Engineer: The target is a phosphoesterase from Bacillota.

Target sequence: MKILVISDTHGAIHEIVKVIENMEKPQLILHLGDYVEDGEKIEKETGIKVEMVRGNGDFFNKRYEDDKVLEIEGKRIFMTHGHRYGVRHGVLNLLYRAEELKADIVLYGHTHVPMITKDAGIFVMNPGSPTHPRGFYKSKTYGIINIKDTIDMTIEKIKF

Starting minibinder sequence: QKSKLFQALQRLYEGGYPIEVTDDDTNEQKLHMLLLQAQQFKFLATSPSFQKDDDYTEENREEYKKLYEKFLRLYKKFKKQQ

Here is the predicted structure of the unmutated complex.
Amino acid sequence: MKILVISDTHGAIHEIVKVIENMEKPQLILHLGDYVEDGEKIEKETGIKVEMVRGNGDFFNKRYEDDKVLEIEGKRIFMTHGHRYGVRHGVLNLLYRAEELKADIVLYGHTHVPMITKDAGIFVMNPGSPTHPRGFYKSKTYGIINIKDTIDMTIEKIKF
Amino acid sequence: QKSKLFQALQRLYEGGYPIEVTDDDTNEQKLHMLLLQAQQFKFLATSPSFQKDDDYTEENREEYKKLYEKFLRLYKKFKKQQ
Repeated sequence: MKILVISDTHGAIHEIVKVIENMEKPQLILHLGDYVEDGEKIEKETGIKVEMVRGNGDFFNKRYEDDKVLEIEGKRIFMTHGHRYGVRHGVLNLLYRAEELKADIVLYGHTHVPMITKDAGIFVMNPGSPTHPRGFYKSKTYGIINIKDTIDMTIEKIKF
Repeated sequence: QKSKLFQALQRLYEGGYPIEVTDDDTNEQKLHMLLLQAQQFKFLATSPSFQKDDDYTEENREEYKKLYEKFLRLYKKFKKQQ
């Protein structure tokens, strides 16, 4: 199952929609917040289901949850924006929560800094931002997860 | 009085690293800021997607590997002082 992971679109979806139109279509899109409205527009424009969680910039949107656990191909995916776990100050609290939830994968955003790592048997991904990159290597990015017998993850750059 | 760990994190922030430490951060959180930065440089050194970029050089890879090792050493150094 191919899953596209996006976070921190901040009102600009045109580039990521172009990417989606030019790729082998994912079966699911996960949007990690800032802003959930962007996830709604992506779903409408692409016809691909989008699961969403609220970011810190989604304060007024009461239709979505802050945290979500999905079960896909027998794997548990914990998705969150991360702001409530203090991810700017390390991922320790996030990992404690992921462990409580028995997650195989934890997805977070907020920092706009892409990363994939594995900690305590849990795969960790921040997809970065397709619009407002931060960090040492500032590229517009998104994440891809493929789940079959194994979990395969990549961060991809947007090149236009 | 600011701890040696706090001061090290502040100097890294002033040097341009995305490490914003506050007085409310616990020592464990401060240590994990170093570990997170190490993991981010490890990712940059090993990611196939970034290595496919025409402007991603062997010098870039070596620099990110050295930064990973630097932050991991800092993490281990300050962890021992707890």

Analyst: All structures and binding effects here come from computer prediction, not from experiments.

Engineer: What does p.Tyr17Asn do in the binder?

Analyst: Predicted binding is weaker. Tyr17, in a loop, rests against the target's Phe136, and with asparagine the complex has no reliable placement. A small polar amide probably cannot replace the packing of an aromatic ring. The starting sequence remains the working design.

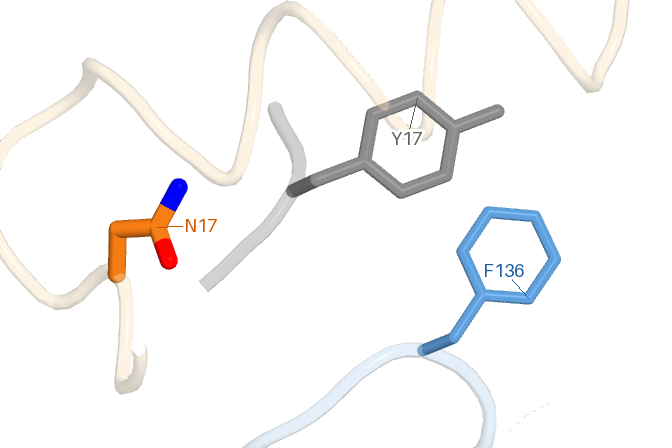
Close-up of p.Tyr17Asn, overlaid on the earlier pose near target Phe136, with the old side chain gray, the new one orange and target residues blue. Dashes in these pictures mark polar contacts in a single prediction; the discussion ignores those that don't recur across predictions.

Engineer: What about p.Gln39Leu, p.Leu44Phe and p.Leu67Trp together?

Analyst: This is a far poorer predicted binder, and it is dropped. Gln39 and Leu44 in helix 2 originally meet the target's Thr117 and Tyr137, while Leu67 in helix 4 meets Phe136. Added bulk or lost polarity could disrupt that fit, but the variant's pose is too uncertain to tell.

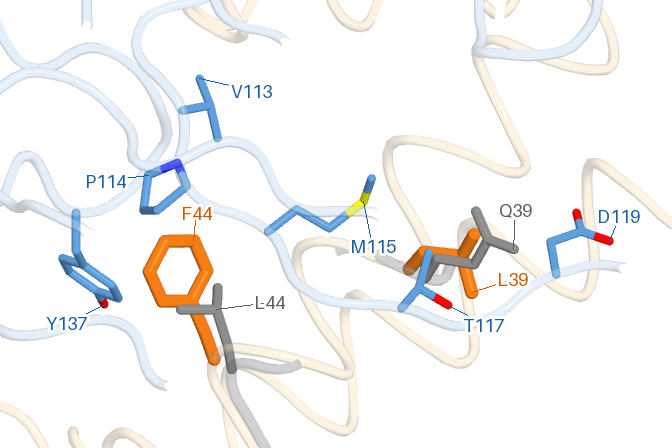
Replacements p.Leu44Phe and p.Gln39Leu, with target residues including Met115, Thr117 and Tyr137.

Engineer: And p.Leu35Lys, in helix 2?

Analyst: It is computed to be favorable and joins the working design. Leucine makes no lasting target contact, whereas the long, positively charged lysine forms a salt bridge with the target's Asp119. Binder Gln39 also gains a hydrogen bond to Asp119, and Tyr56 a backbone hydrogen bond to target Tyr137. Pairing with that acidic side chain plausibly drives the gain.

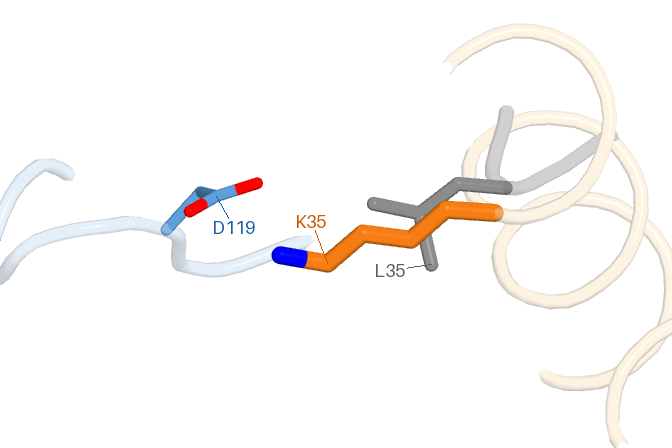
Replacement p.Leu35Lys beside target Asp119.

Engineer: How do p.Leu36Gln, p.Gln37Leu and p.Ala45Tyr fare in the same helix?

Analyst: Predicted binding is stronger, and all three carry forward. Leu36 lies against the target's Gly90 and Met115. Glutamine keeps that packing, extends it to Val91 and hydrogen-bonds to the Val91 backbone. Position 37 gives up a faint touch on Phe136, and position 45 has no persistent contact either way.

Elsewhere, binder Glu20 gains a backbone-to-backbone hydrogen bond with Arg88, His32 bonds to Asp119, and Tyr64 settles against Tyr137. Gln36 offers an attractive explanation, but its contribution is not isolated.

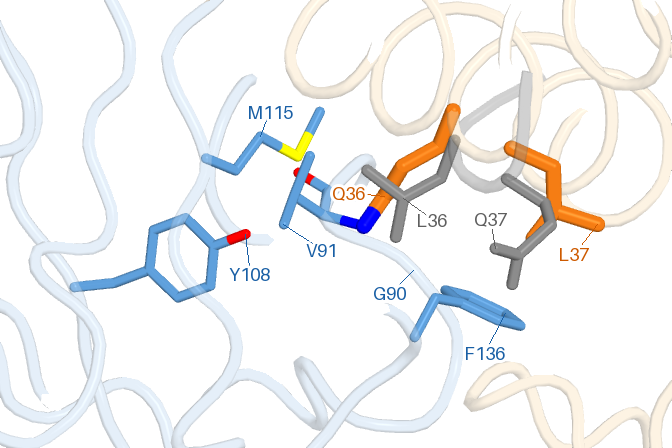
Replacements p.Leu36Gln and p.Gln37Leu, with target Gly90, Val91, Met115 and Phe136.

Engineer: What happens with p.Asp53Asn?

Analyst: The variant is a much poorer predicted binder and is set aside. This loop aspartate forms a salt bridge with the target's Lys157 and a hydrogen bond with Tyr137. Asparagine still leans on Lys157 but loses both polar interactions. The two side chains are similar in size, which suggests that the negative charge is what matters.

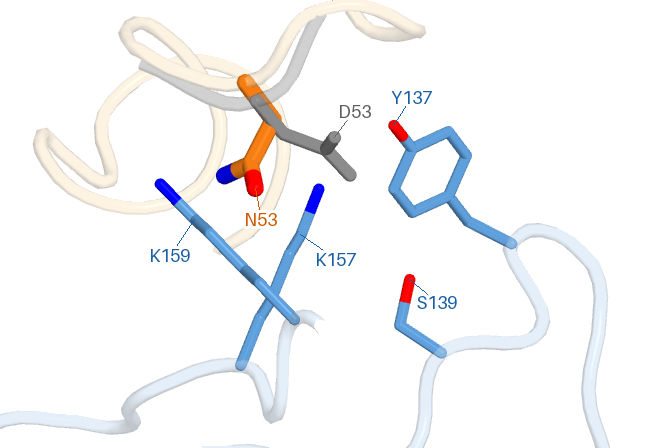
Replacement p.Asp53Asn near target Tyr137 and Lys157.

Engineer: And p.Tyr64Phe, in helix 4?

Analyst: Predicted binding is essentially unchanged, so tyrosine stays. Phenylalanine retains the packing on target Tyr137 and adds Phe136, while binder Glu20 loses its backbone bond to Arg88. The hydroxyl seems dispensable beside this aromatic patch.

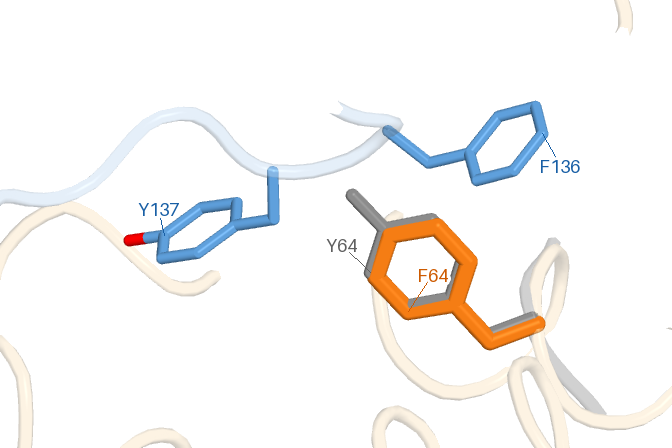
Replacement p.Tyr64Phe beside target Phe136 and Tyr137.

Engineer: What comes of combining p.Leu5Ile, p.Asp25Met and p.Gln40Asn?

Analyst: The combination is computed to be highly unfavorable and is not kept. Position 5 in helix 1 stays off the target, and loop position 25 only grazes target His89 with either residue. In helix 2, the shorter Asn40 still meets Met115 but lacks glutamine's hydrogen bond to the Pro114 backbone. Binder Gln39 also loses Asp119, and Phe41 and Phe50 leave Phe136 and Tyr137, although contacts appear elsewhere. This variant alone cannot assign the blame.

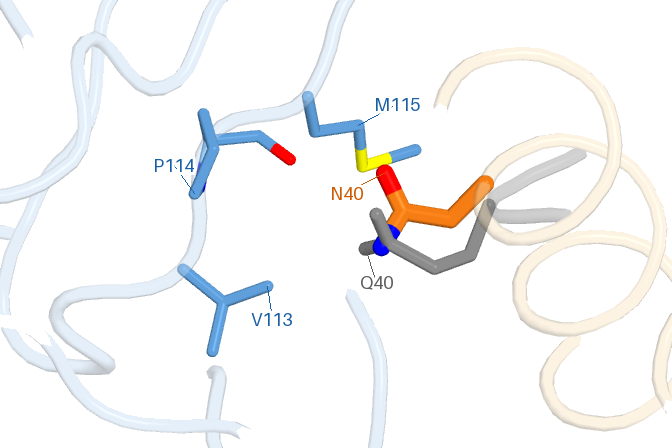
Replacement p.Gln40Asn with target Val113, Pro114 and Met115.

Engineer: How about p.Lys30Leu, in helix 2?

Analyst: Predicted binding weakens, so lysine stays. Neither residue engages the target consistently, though binder Tyr64 loses its packing on Tyr137. An indirect effect on the helices is possible, but the contacts give no clear cause.

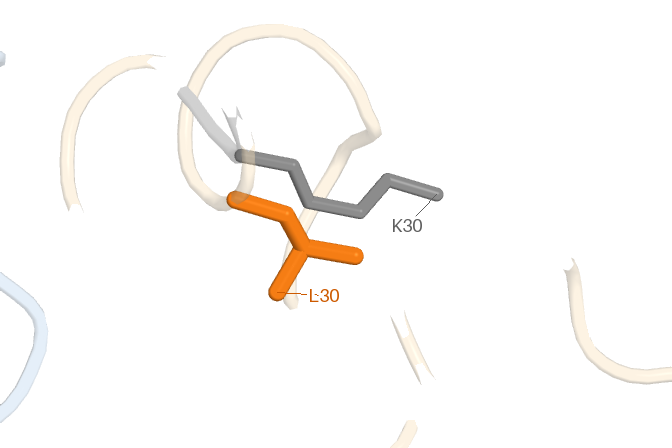
Replacement p.Lys30Leu, with no target residue close enough to draw.

Engineer: What does p.Phe50Leu do in helix 3?

Analyst: It gives a better predicted binder and becomes the working design. Phenylalanine touches the target's Tyr137 and Thr141, leucine only Tyr137. Binder Ser49 loses its hydrogen bond to Glu156, and both Tyr56 and Tyr64 lose interactions with Tyr137. A smaller hydrophobic residue may sit more comfortably here, though these losses do not explain the improvement.

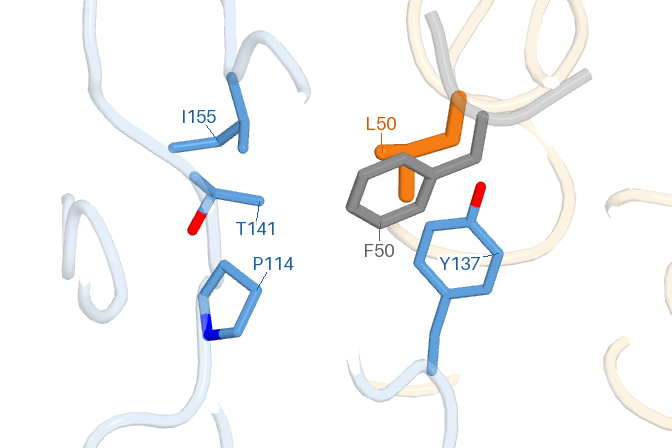
Replacement p.Phe50Leu with target Pro114, Tyr137, Thr141 and Ile155.

Engineer: And p.Gln7Ser, p.Pro48Lys and p.Asp55Glu together?

Analyst: Predicted binding strengthens, and the working design takes all three. Positions 7 and 48, in helices 1 and 3, have no regular target contact before or after. Loop position 55 forms a salt bridge with the target's Lys157 as either acid. Glutamate's extra reach might ease that pairing, or removing proline might alter helix 3, but the contacts do not single out a cause.

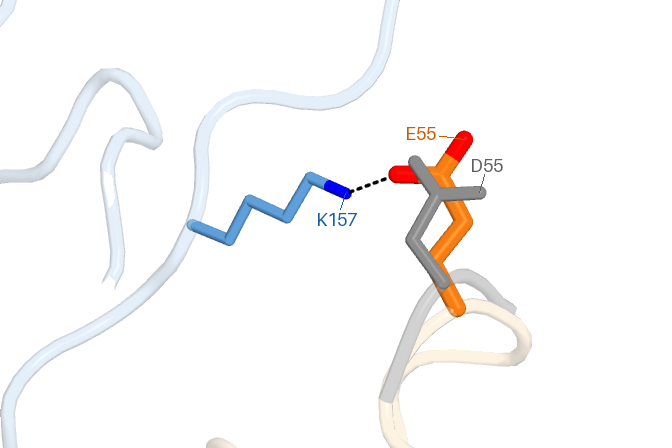
Replacement p.Asp55Glu beside target Lys157.

Engineer: What is the effect of p.Val21Gly?

Analyst: Predicted binding is far weaker, and valine is retained. Either residue merely brushes the target's His89, but with glycine the neighboring Thr22 and Asp25 lose their hold on that histidine. Gln39 loses Asp119 too, while Leu12 and Tyr17 gain contacts around target Phe136. Glycine allows more backbone freedom, so valine may serve to keep this loop in shape.

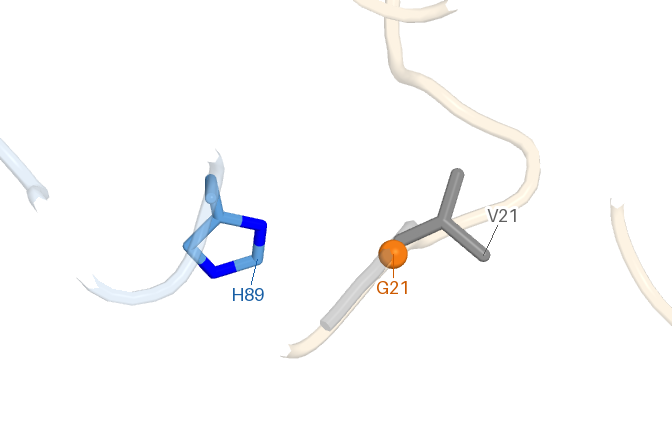
Replacement p.Val21Gly near target His89.

Engineer: How do p.Asp25Met, p.Lys30Leu and p.Gln40Asn behave as a set?

Analyst: They make a much poorer predicted binder and are discarded. Asp25 hydrogen-bonds to target His89 in the working design, and the nonpolar methionine cannot reproduce that. Binder Glu20 and Thr22 also lose interactions with His89, and Gln39 with Asp119. Position 30 remains off the target. Asn40 keeps Met115 and bonds to the Pro114 backbone, which Gln40 no longer does, evidently without rescuing the set.

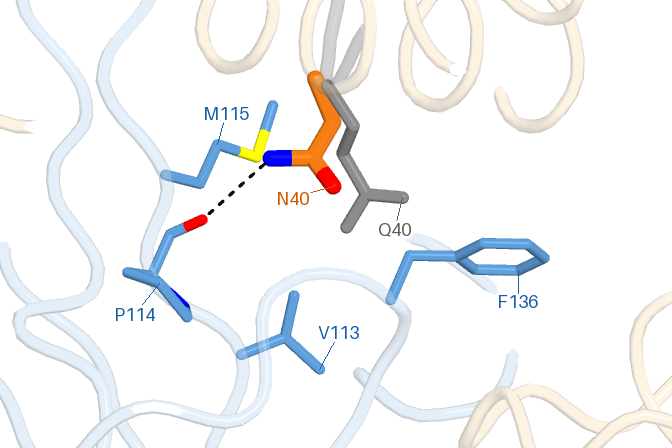
Replacement p.Gln40Asn with target Val113, Pro114, Met115 and Phe136.

Engineer: What if p.Gly15Ala accompanies p.Asp25Met and p.Gln40Asn?

Analyst: That is computed to be very unfavorable, so the working design stands. Position 15 in helix 1 has no stable target contact as either residue. Met25 trades the hydrogen bond to target His89 for packing, and Asn40 again reaches the Pro114 backbone. Binder Thr22 loses His89 and Gln39 loses Asp119. The missing polar interactions may outweigh new packing by Leu12, Pro18 and Tyr56.

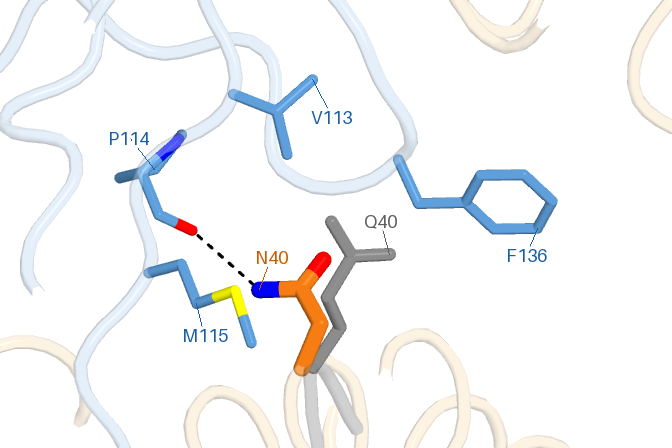
Replacement p.Gln40Asn among target Val113, Pro114, Met115 and Phe136.

Engineer: And p.Leu12Ala with p.Gly15Ala and p.Val21Gly?

Analyst: Predicted binding is weaker, and none is adopted. Position 12 in helix 1 stays clear of the target, Ala15 gains packing on target Phe136, and Gly21, like valine, only skims His89. The decline is milder than with p.Val21Gly alone, so the alanines may partly offset a looser loop.

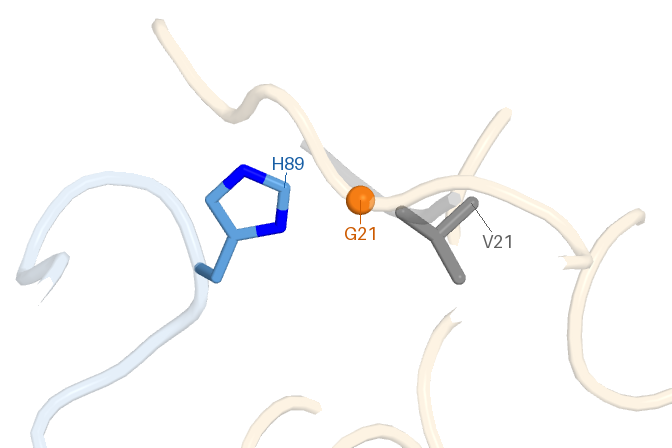
Replacement p.Val21Gly beside target His89.

Engineer: What does p.Gln40Asn do by itself?

Analyst: It leaves predicted binding much weaker, so glutamine stays. Asparagine preserves the packing on target Met115 and adds the hydrogen bond to the Pro114 backbone, so the contacts do not account for the drop. Perhaps a side chain shorter by one carbon fits less well. This replacement could be enough to explain the declines in the earlier sets containing it.

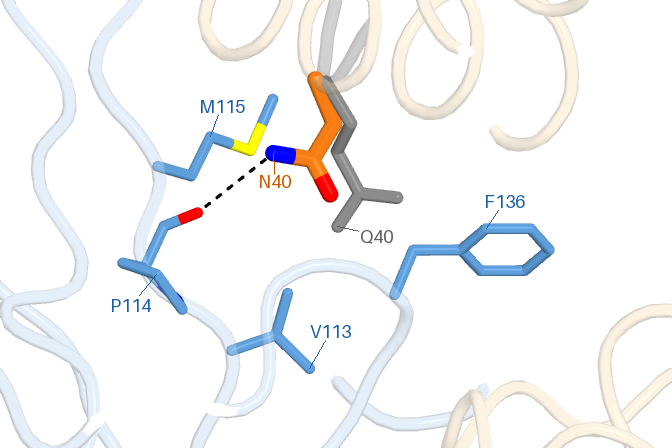
Replacement p.Gln40Asn next to target Pro114 and Met115, with Val113 and Phe136.

Engineer: And when p.Phe6Ile and p.Gly15Ala join p.Gln40Asn?

Analyst: The result is a poorer predicted binder and is not kept. Position 6 in helix 1 has no enduring target contact either way, Ala15 lightly touches target Lys138, and Asn40 meets Met115 and Pro114 as before. Binder Leu12 and Tyr17 gain packing, while Thr22 loses His89 and Gln39 loses Asp119. The penalty is smaller than for Asn40 alone, but neither companion can be credited individually.

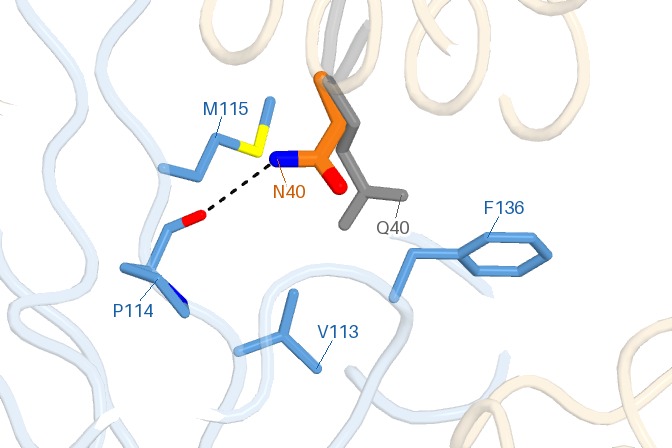
Replacement p.Gln40Asn shown with target Val113, Pro114, Met115 and Phe136.

Engineer: What about p.Lys42Glu, in helix 2?

Analyst: It is computed to be roughly neutral, and lysine remains. Neither side chain holds a target contact, which probably explains why reversing the charge is tolerated. Binder Asp25 gains some packing on target His89 without evident benefit.

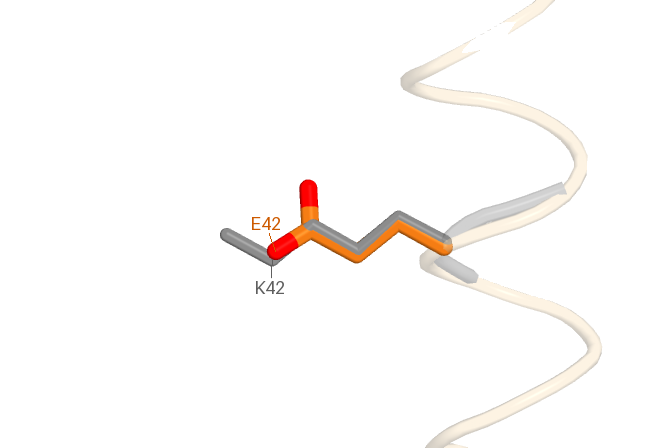
Replacement p.Lys42Glu, with no target residue within drawing range.

Engineer: How do p.His32Glu, p.Lys35Arg and p.Tyr56Leu fare?

Analyst: Predicted binding is far weaker, and the set is dropped. His32 in helix 2 rests on the target's Val91 and Leu92 and hydrogen-bonds to Asp119. Glutamate keeps only Leu92, and its negative charge may repel Asp119. Arg35 preserves the salt bridge to that aspartate, and loop position 56 has just a glancing contact with Tyr137 either way. Binder Glu20, Thr22 and Asp25 also lose interactions with Arg88 or His89. Glu32 is the likeliest cause, though it is not isolated.

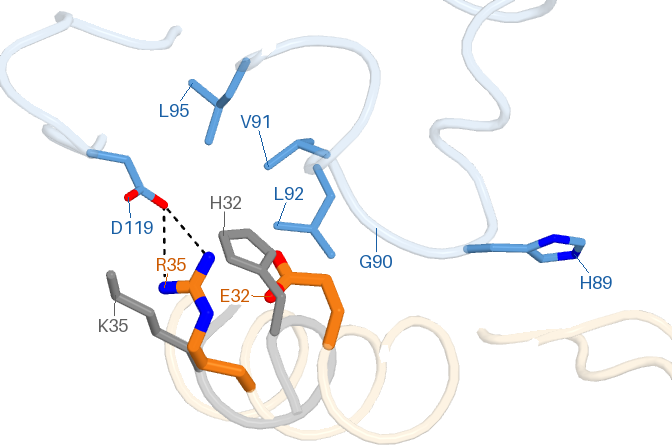
Replacements p.His32Glu and p.Lys35Arg with target Val91, Leu92 and Asp119.

Engineer: Which design is best overall?

Analyst: The working design carrying p.Gln7Ser, p.Leu35Lys, p.Leu36Gln, p.Gln37Leu, p.Ala45Tyr, p.Pro48Lys, p.Phe50Leu and p.Asp55Glu. It is a far better predicted binder than the start, with a confidently modelled interface.

Final sequence: QKSKLFSALQRLYEGGYPIEVTDDDTNEQKLHMLKQLAQQFKFLYTSKSLQKDDEYTEENREEYKKLYEKFLRLYKKFKKQQ

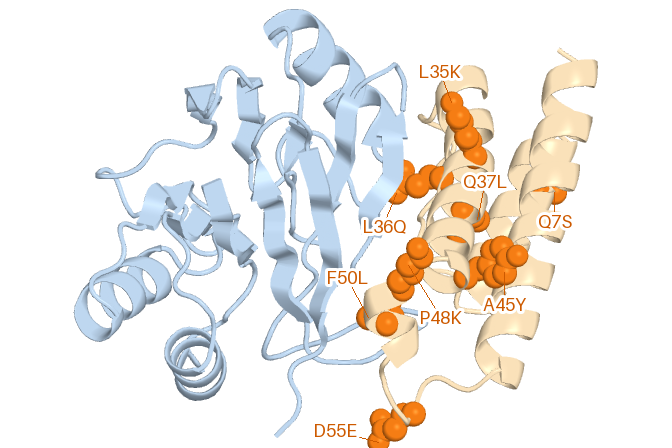
The whole final complex, with the target pale blue, the binder pale orange and side chains that differ from the start as orange spheres.

Engineer: So what does this target want from a binder?

Analyst: The predictions favor hydrophobic packing framed by matched charges. Binder helix 2 carries much of the interface: His32 and Lys35 partner the target's Asp119 along with Gln39, Gln36 packs on Val91 and bonds to its backbone, and a full-length glutamine at 40 meets Met115. Phe43 covers Pro114, Met115, Ile116 and Ile155.

At the target's Phe136 and Tyr137, they favor aromatic or hydrophobic partners, namely Tyr17, Phe41, Leu44 and Leu50, with leucine preferred over phenylalanine at 50. Target Lys157 suits acids at binder positions 53 and 55. Around target Arg88 and His89, the preference is for an intact binder loop, with Val21 apparently supporting Glu20, Thr22 and Asp25.

They disfavor asparagine at 17, 40 or 53, glycine at 21, leucine at 30 and, less certainly, an acid at 32. Extra contacts alone are a poor guide, since Asn40 adds a hydrogen bond yet weakens predicted binding, while Leu50 sheds contacts and strengthens it.